# Reading a Minibinder Against a Rickettsiales Transpeptidase, Edit by Edit

The surface this binder covers is a patch of strand and loops crowded with charge. Acidic side chains dominate its middle, basic ones sit around them, and a few aromatic rings and small polar residues fill the gaps. A good partner has to answer those charges without leaving its own unpaired.

The target is a transpeptidase from a Rickettsiales bacterium, and the sequence shown may be one domain of it. Transpeptidases are best known for cross-linking the bacterial cell wall. The binder is a 65-residue minibinder.

Every structure and every outcome here is computed, not measured: a model generated the interfaces, and scoring them gave the predicted effects on binding.

Target sequence: MNLFVKKSHKKNITYVWHEKKKFICFVGKNGIGFKKREGDLITPKGRFKLIKIFYKKKELNQINTIIPKVEIKKNFAWCTDSRNKKYNSLISKPYGCEYEDLFRKDNLYDIFIILDFNYNSPIKYKGSAIFLHCSESKTKFTEGCIAMSKKDLLKLIPHITSSSNLIIN

Starting binder sequence: MPLEFRFRRSAATGALHGVFVNGRFYSSPSGTLTRRELERFLRRRARLPDRDVREVLREFERLRR

In the starting model, the binder's Arg6 and Arg8, on its first strand, both form salt bridges with the target's Glu98. Arg8 also hydrogen-bonds to Thr80, and Glu4 pairs with Arg83. Phe20 and Phe25 lie against the strand around Glu98. In the binder's loop, Ser10 hydrogen-bonds to Glu100 and Arg104, the backbone of Ala11 bonds to Glu100, and Ala12 touches Leu108 and Tyr109. Ser27 reaches Asp101.

Each mutant below is compared with the reference, meaning the best design so far.

## Arg6Ala + His17Leu

Arg6Ala + His17Leu is likely, relative to the reference, strongly detrimental to binding the target. Arg6, on the first strand, pairs with the target's Glu98 while sitting near the like-charged Arg83. His17, on the second strand, only grazes Tyr99 and Glu100. The model finds no reliable placement for the mutant, so its new contacts cannot be read. One plausible reason is that alanine has no charge to offer Glu98. The starting design remains the reference.

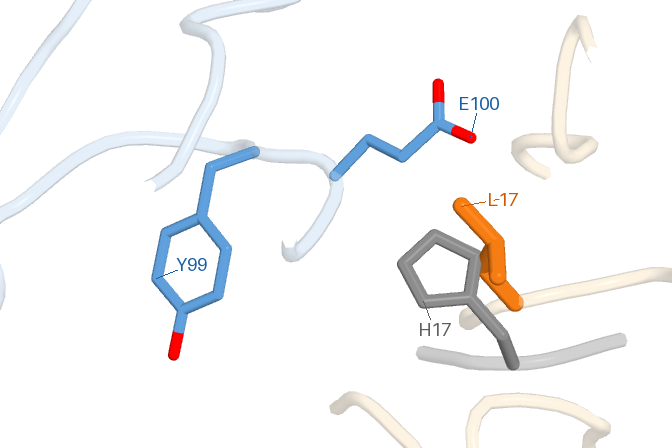
His17Leu on the binder near the target's Tyr99 and Glu100, with the old side chain in gray, the new one in orange and the target in blue. In every panel, a dashed line is a polar contact in that particular model; only those that persist from model to model count as bonds in the text.

## Arg8Asn + Ala11Arg

For the binder carrying Arg8Asn + Ala11Arg, the association with the target is predicted to be strongly favored over the reference. Arg8, on the first strand, gives up its salt bridge with Glu98 and its hydrogen bonds to Thr80; Asn8 keeps a single hydrogen bond to Glu98. In the loop, Arg11 adds a salt bridge with Glu38 and contacts along Thr80 and Glu100, while its backbone still bonds to Glu100. Neighboring Ala12 now touches Arg104 as well. The new charge pairing with Glu38 may be what helps, though the two replacements were not separated. Both carry forward into the new reference.

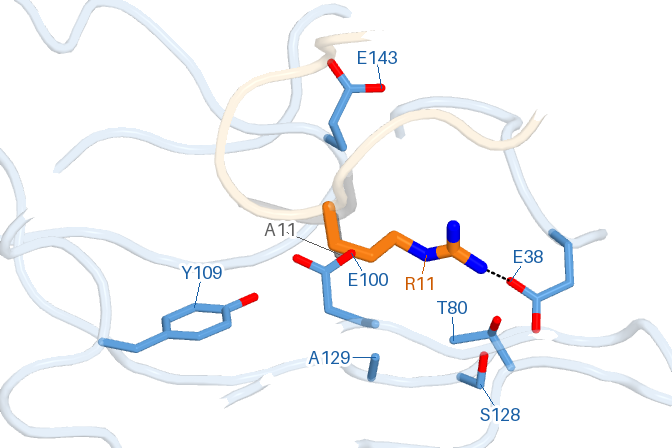
Ala11Arg on the binder among the target's Glu38, Thr80, Glu100, Tyr109, Ser128, Ala129 and Glu143.

## Glu4Gln + Asn8Ile

The binder with Glu4Gln + Asn8Ile should bind the target far less avidly than the reference. Glu4, in a loop, pairs with the target's Arg83; Gln4 finds no lasting partner. On the first strand, Asn8 hydrogen-bonds to Glu98, whereas Ile8 merely leans against it. His17 gains contact with Asp101, but Ala12 loses Arg104 and Ser27 loses Tyr99. A likely factor is that isoleucine's side chain cannot hydrogen-bond to the acidic Glu98. The reference keeps Glu4 and Asn8.

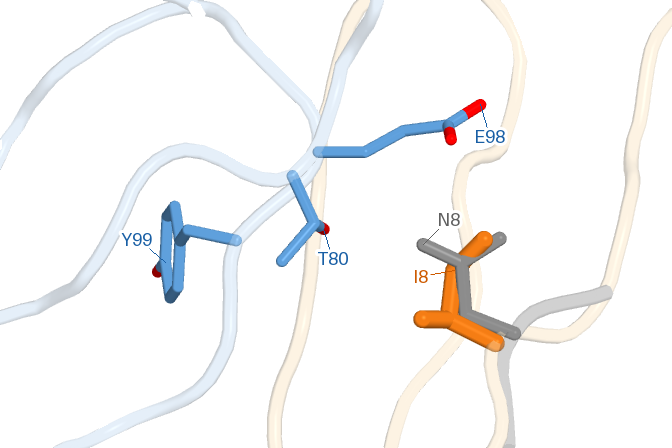
Asn8Ile on the binder facing the target's Thr80, Glu98 and Tyr99.

## Arg11Pro + Ser27Arg

Arg11Pro + Ser27Arg is likely, relative to the reference, strongly detrimental to binding the target. Arg11 is the loop residue that pairs with Glu38 and lies along Thr80 and Glu100. Ser27, on the third strand, touches Tyr99 and hydrogen-bonds to Asp101. The mutant has no dependable modelled pose, so the fate of these contacts is unknown. Proline carries no charge to pair with Glu38, which may contribute. The reference is unchanged.

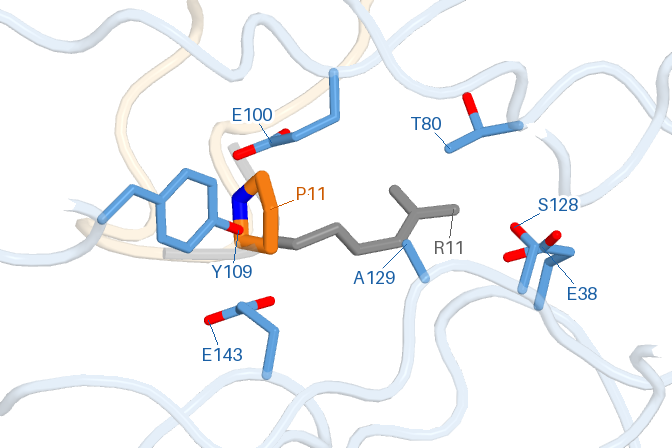
Arg11Pro, laid onto the reference's pose, near the target's Glu38, Thr80, Glu100, Tyr109, Ser128, Ala129 and Glu143.

## Ser10Tyr + Phe25Leu

For the binder carrying Ser10Tyr + Phe25Leu, the association with the target is predicted to be strongly disfavored relative to the reference. Ser10, in the loop, is a small residue that hydrogen-bonds to both Glu100 and Arg104. Phe25, on the third strand, rests against Cys97, Glu98 and Tyr99. With both replaced, the model cannot place the binder with confidence. Leucine lacks the aromatic ring that phenylalanine lays against this strand, a possible part of the loss. Ser10 and Phe25 stay in the reference.

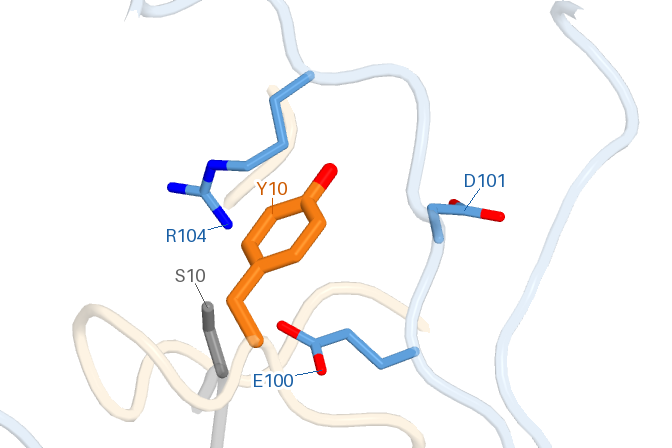
Ser10Tyr on the binder close to the target's Glu100, Asp101 and Arg104.

## His17Glu + Phe25Glu

The binder with His17Glu + Phe25Glu should bind the target far less avidly than the reference. His17 makes only marginal contact with Tyr99 and Glu100, while Phe25 covers Cys97, Glu98 and Tyr99. No trustworthy pose emerges for the mutant. Both replacements bring negative charge toward a stretch of the target that is already acidic, so repulsion is a reasonable inference. Neither is carried forward.

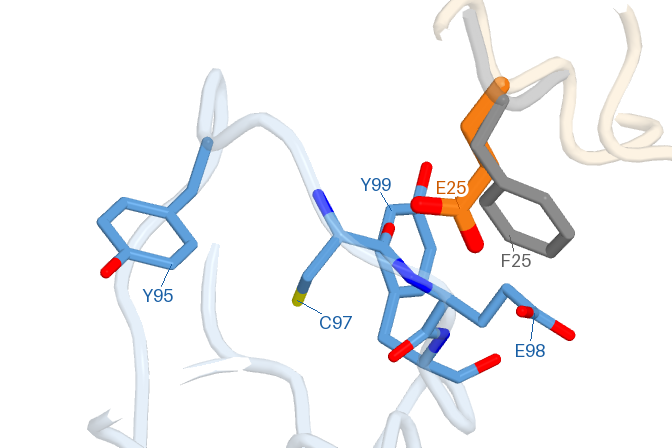
Phe25Glu, laid onto the reference's pose, beside the target's Tyr95, Cys97, Glu98 and Tyr99.

## Ala12Leu + Pro29Val

Ala12Leu + Pro29Val is likely, relative to the reference, strongly detrimental to binding the target. Ala12, in the loop, sits against Arg104, Leu108 and Tyr109. Pro29, in another loop, just brushes Lys105. The mutant's placement is too uncertain to show what replaces those contacts. Leucine is larger than alanine and may crowd this spot, but the missing pose leaves that open. The reference retains Ala12 and Pro29.

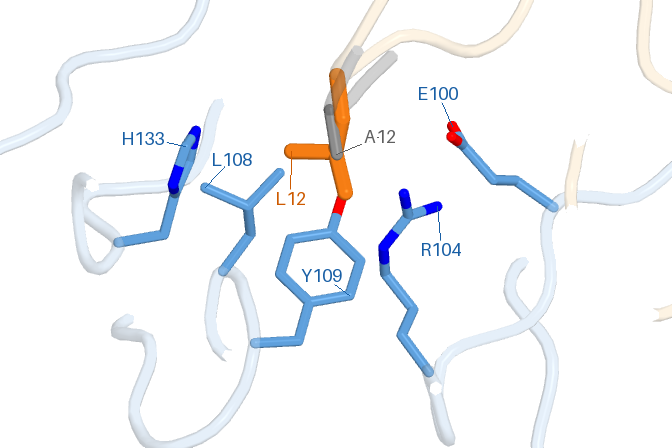
Ala12Leu on the binder next to the target's Glu100, Arg104, Leu108, Tyr109 and His133.

## Ser10Glu + Gly14Ala

For the binder carrying Ser10Glu + Gly14Ala, the association with the target is predicted to be strongly disfavored relative to the reference. Ser10 hydrogen-bonds to Glu100 and Arg104, and Gly14, further along the loop, has slight contact with Glu143. The model gives no firm position for the mutant. Glu10 could attract Arg104, but it would also bring a like charge to Glu100, and that may cost more than it earns. The reference stands as before.

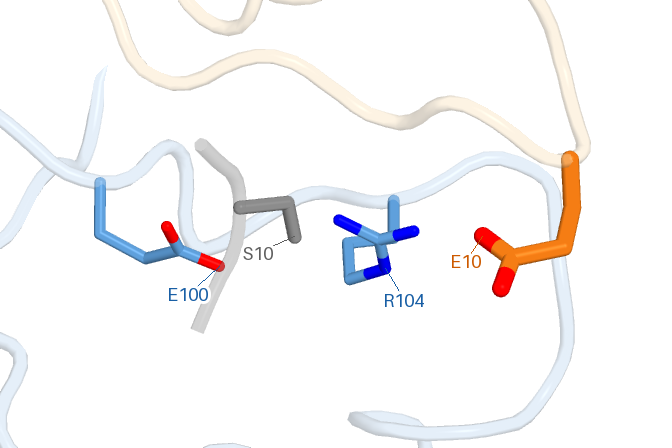
Ser10Glu, laid onto the reference's pose, between the target's Glu100 and Arg104.

## Glu4Gln + Arg6Pro

The binder with Glu4Gln + Arg6Pro should bind the target far less avidly than the reference. Glu4 pairs with Arg83 and Arg6 with Glu98; neither Gln4 nor Pro6 holds any lasting contact. Arg11 shifts too, trading its salt bridge with Glu38 for one with Glu100. It leaves Thr80, touches Ser128 and hydrogen-bonds to the backbone of Ala129. The simplest inference is that two uncharged side chains cannot replace two salt bridges. Glu4 and Arg6 remain.

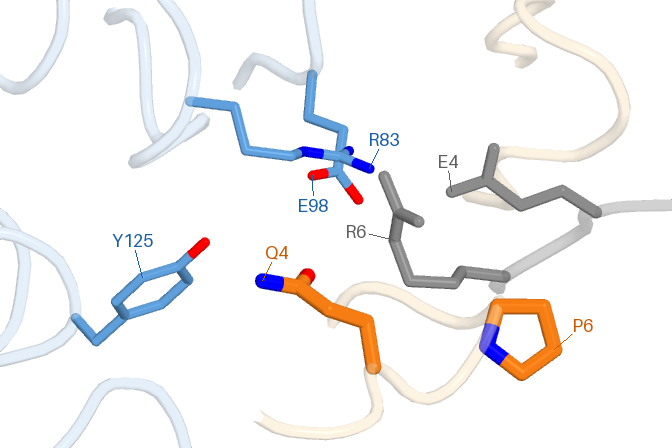
Glu4Gln and Arg6Pro on the binder near the target's Arg83, Glu98 and Tyr125.

## Arg6Thr + Phe25Gln

Arg6Thr + Phe25Gln is likely, relative to the reference, detrimental to binding the target, by a plain margin. Thr6 only skims Glu98, where Arg6 had a salt bridge. Gln25 keeps contact with Tyr99 and hydrogen-bonds to its backbone, but no longer covers Cys97 or Glu98. Arg11 again swaps Glu38 for Glu100 and bonds to the backbone of Ala129, Phe20 gains Cys97, and Ala12 loses Arg104. Threonine's lack of charge probably matters here. Neither replacement is kept.

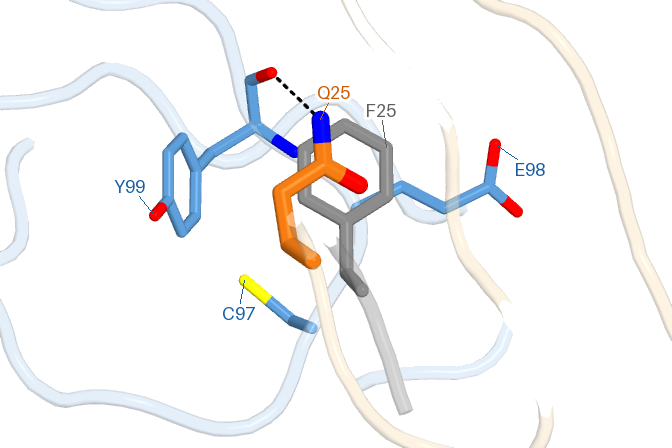
Phe25Gln on the binder against the target's Cys97, Glu98 and Tyr99.

## Glu4Arg + Ser27Gly

For the binder carrying Glu4Arg + Ser27Gly, the association with the target is predicted to be strongly disfavored relative to the reference. Arg4 has no stable contact where Glu4 paired with Arg83, and Gly27 just grazes the Tyr99 and Asp101 that Ser27 engaged. Some bonds appear elsewhere: Asn8 to the backbone of Tyr99, Arg11 to Ser128, and a backbone-to-backbone link between Arg11 and Glu143. Meanwhile Ala12 loses Arg104 and Phe20 loses Glu98. Arginine at position 4 meets a like charge in Arg83, a likely penalty. The reference does not change.

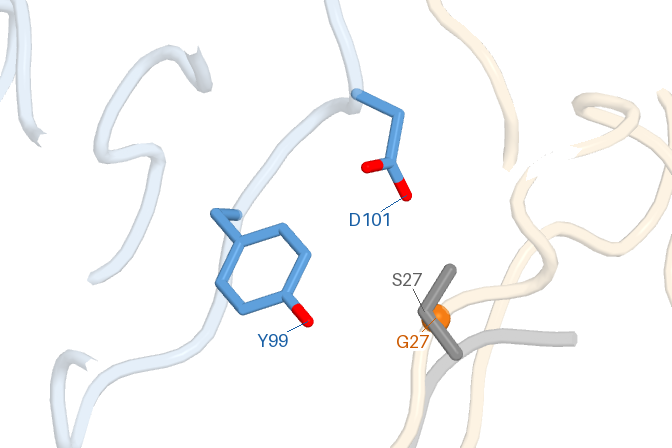
Ser27Gly on the binder by the target's Tyr99 and Asp101.

## Ser10Pro + Arg11Gln

The binder with Ser10Pro + Arg11Gln should bind the target far less avidly than the reference. These neighbors carry much of the loop's contact: Ser10 bonds to Glu100 and Arg104, and Arg11 pairs with Glu38 and lies along Thr80 and Glu100. The mutant yields no settled pose. Glutamine is polar but neutral, so it cannot form a salt bridge with Glu38, which may be part of the problem. Ser10 and Arg11 are retained.

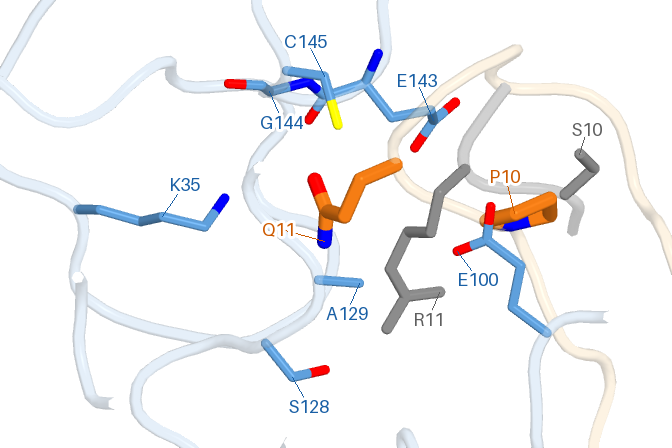
Ser10Pro and Arg11Gln on the binder near the target's Lys35, Glu100, Ser128, Ala129, Glu143, Gly144 and Cys145.

## Arg6Asp + Asn8Thr

Arg6Asp + Asn8Thr is likely, relative to the reference, strongly detrimental to binding the target. Both positions are on the first strand and both meet Glu98, Arg6 through a salt bridge and Asn8 through a hydrogen bond. The model offers no convincing placement for the mutant. Asp6 would put a negative charge where a positive one had been facing Glu98, so repulsion is the natural inference. The first strand of the reference stays as it was.

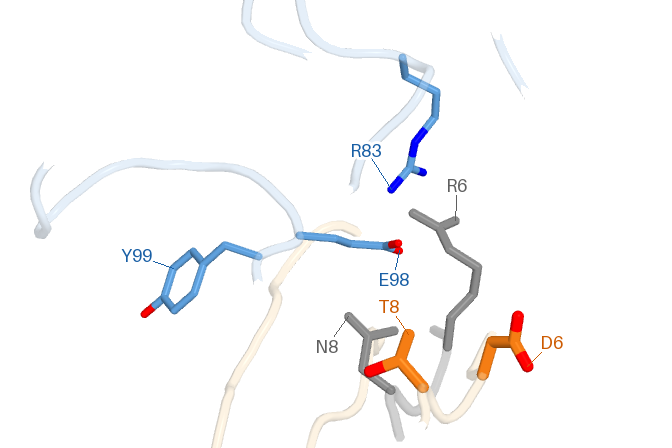
Arg6Asp and Asn8Thr on the binder facing the target's Arg83, Glu98 and Tyr99.

## Arg11Leu + Thr13Lys

For the binder carrying Arg11Leu + Thr13Lys, the association with the target is predicted to be strongly disfavored relative to the reference. Arg11 has its salt bridge with Glu38, while Thr13, two residues along the loop, makes only light contact with Arg104, Asp106 and Leu108. How the mutant would sit remains unresolved. Leucine, being nonpolar, cannot answer the charge on Glu38, a probable contributor. Neither replacement enters the reference.

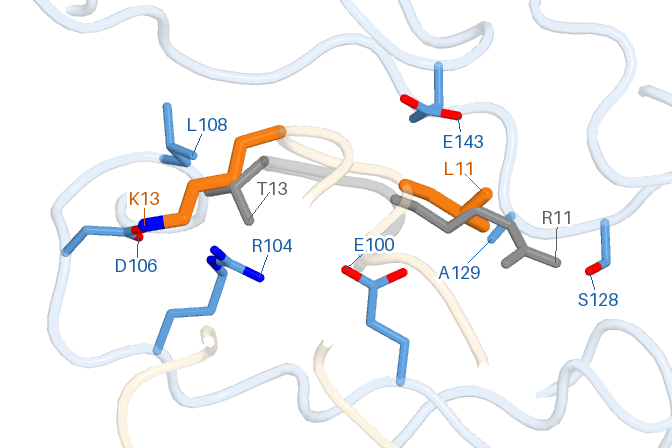
Arg11Leu and Thr13Lys on the binder among the target's Glu100, Arg104, Asp106, Leu108, Ser128, Ala129 and Glu143.

## Ala12Leu + Ser27His

The binder with Ala12Leu + Ser27His should bind the target less avidly than the reference, a plain difference. Leu12 keeps Arg104, Leu108 and Tyr109 and adds His133. His27 keeps Tyr99, lies against Asp101 and hydrogen-bonds to both its side chain and its backbone. Arg11 gains Ala129 but loses its contact along Glu100, His17 gains Glu100, and Ser10 loses its bond to Arg104. Most of these changes look like gains, so the contacts do not explain the prediction. Ala12 and Ser27 stay.

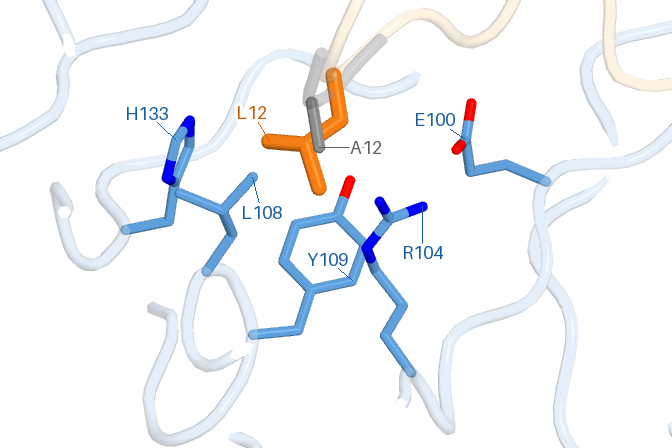
Ala12Leu on the binder beside the target's Glu100, Arg104, Leu108, Tyr109 and His133.

## Arg6Glu + Phe25Gln

Arg6Glu + Phe25Gln is likely, relative to the reference, strongly detrimental to binding the target. Glu6 barely meets Glu98, and Gln25 retains only Tyr99. Arg11 moves from Glu38 to Glu100, leaves Thr80, and reaches Ser128 and the backbone of Ala129; Ala12 loses Arg104. Against the same reference, Phe25Gln with Arg6Thr was predicted to lose less, so glutamate seems the poorer choice of the two at position 6. Its like charge near Glu98 fits that. The reference holds.

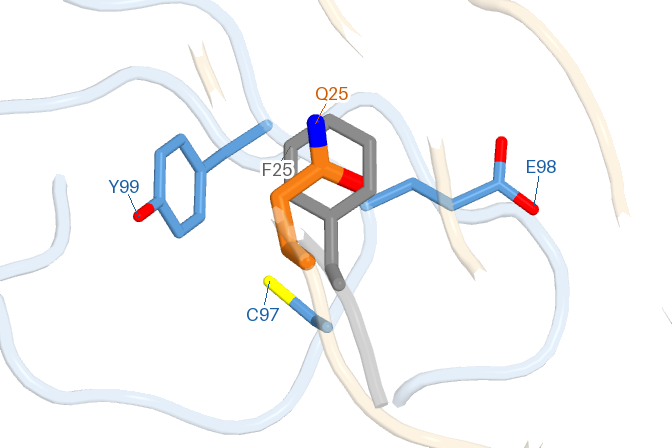
Phe25Gln on the binder, this time paired with Arg6Glu, against the target's Cys97, Glu98 and Tyr99.

## Phe7Leu + Ser30Asp

For the binder carrying Phe7Leu + Ser30Asp, the association with the target is predicted to be favored over the reference, by a plain margin. Position 7, on the first strand, has no lasting target contact with either side chain. Ser30, in a loop, has none either, but Asp30 forms a salt bridge with Lys105. Arg6 also gains a salt bridge with Asp81, and Phe20 now reaches Cys97. The opposite charges of Asp30 and Lys105 offer a sensible reason, though Phe7Leu came along and its share is unknown. Both replacements join the reference.

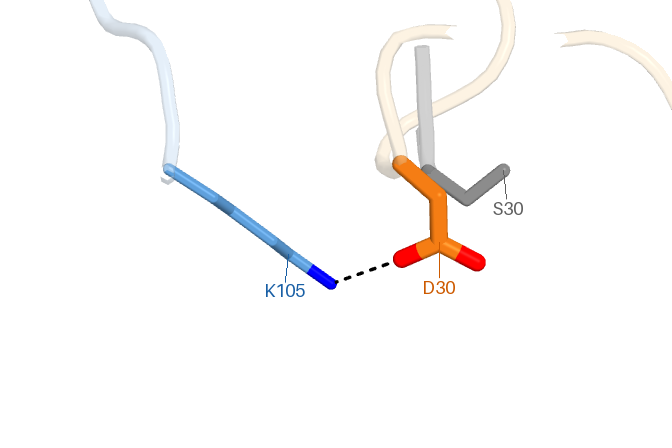
Ser30Asp on the binder reaching toward the target's Lys105.

## Arg11Lys + Thr13Ile

The binder with Arg11Lys + Thr13Ile should bind the target less avidly than the reference, again a plain difference. Lys11 reproduces every contact of Arg11: the salt bridge with Glu38, the touch along Thr80 and Glu100, and the backbone bond to Glu100. Ile13 still skims Arg104, Asp106 and Leu108, losing only a faint contact with Glu143. The listed contacts therefore do not account for the result. The reference keeps Arg11 and Thr13.

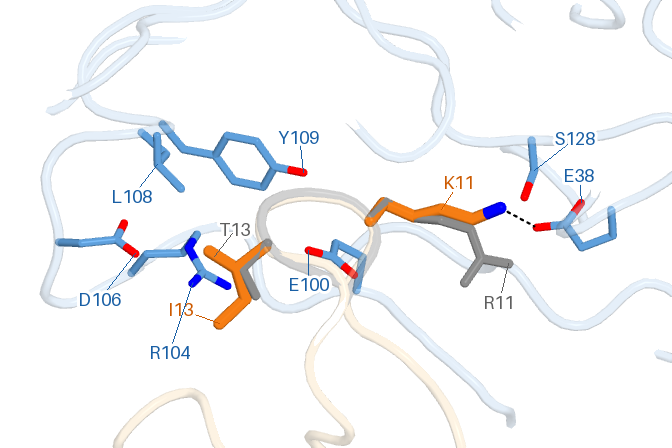
Arg11Lys and Thr13Ile on the binder near the target's Glu38, Glu100, Arg104, Asp106, Leu108, Tyr109 and Ser128.

## Ala12Trp + Phe20Arg

Ala12Trp + Phe20Arg is likely, relative to the reference, strongly detrimental to binding the target. Trp12 spreads over Trp78, Thr80, Glu100, Tyr109, Phe131 and Cys145 and hydrogen-bonds to the backbone of Ala129, but the backbone bond to Glu100 and the contact with Arg104 go. On the second strand, Arg20 swaps Phe20's contacts with Cys97 and Glu98 for a salt bridge with Glu98. Arg6 loses its salt bridge with Asp81, and Ser10 its bond to Arg104. Arg20 also sits near the like-charged Arg83, one possible cost. Neither replacement is adopted.

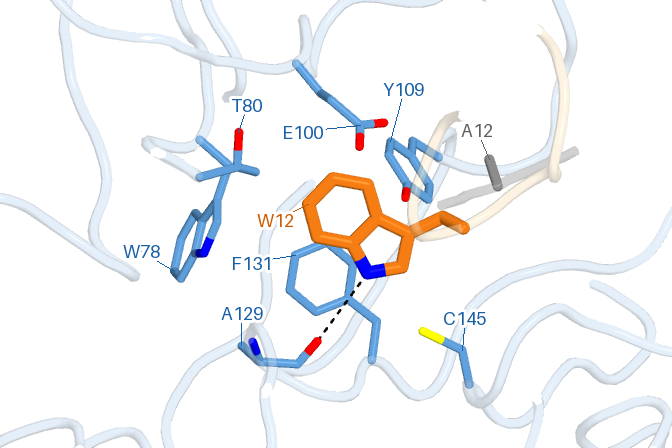
Ala12Trp on the binder among the target's Trp78, Thr80, Glu100, Tyr109, Ala129, Phe131 and Cys145.

## The best design overall

The best design carries Phe7Leu, Arg8Asn, Ala11Arg and Ser30Asp, and is predicted to bind far more strongly than the starting design. Its modelled interface is confident.

Final binder sequence: MPLEFRLNRSRATGALHGVFVNGRFYSSPDGTLTRRELERFLRRRARLPDRDVREVLREFERLRR

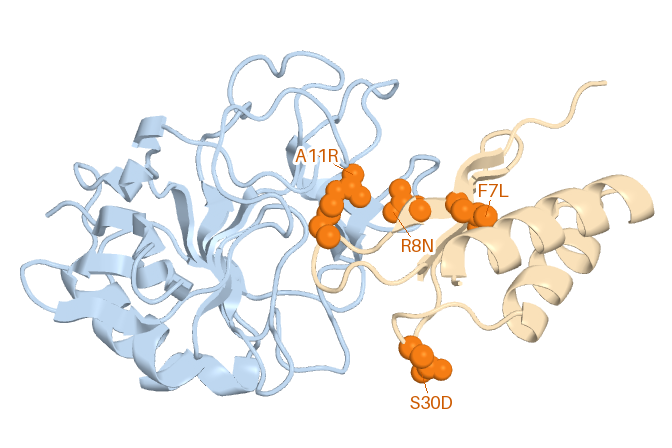
The whole final complex, with the target in pale blue, the binder in pale orange and the side chains that differ from the start as orange spheres.

## What this target wants from a binder

The predictions favor a binder that matches this surface charge for charge. Because replacements came in pairs, each lesson about a single position is provisional.

At position 6, facing Glu98 and Asp81, they favor a positive arginine. Alanine, proline, threonine, aspartate and glutamate all appeared in weaker mutants, and acidic choices look especially risky. Position 8, also beside Glu98, seems to suit asparagine better than isoleucine or threonine.

In the loop, position 11 favors arginine near Glu38. Proline, glutamine and leucine lack its charge, yet lysine also fell short despite matching contacts, so charge may not be the whole story. Position 10 favors a small polar serine between Glu100 and Arg104, over tyrosine, glutamate or proline. Position 12 favors small alanine: leucine and tryptophan did worse in company, even where they touched more of the target.

Along the strand around Glu98, phenylalanine is favored at positions 20 and 25. Serine at 27, near Asp101, was preferred to arginine, glycine or histidine, for reasons the contacts leave unclear. Aspartate at 30 suits Lys105. Glutamate at 4 is worth keeping, though its salt bridge with Arg83 does not feature in the final model.

What to avoid is acidic side chains facing Glu98 or Glu100, and bulk in the loop at position 12. Nor should added contacts be taken as proof of better binding: several mutants gained them and were still predicted to be weaker.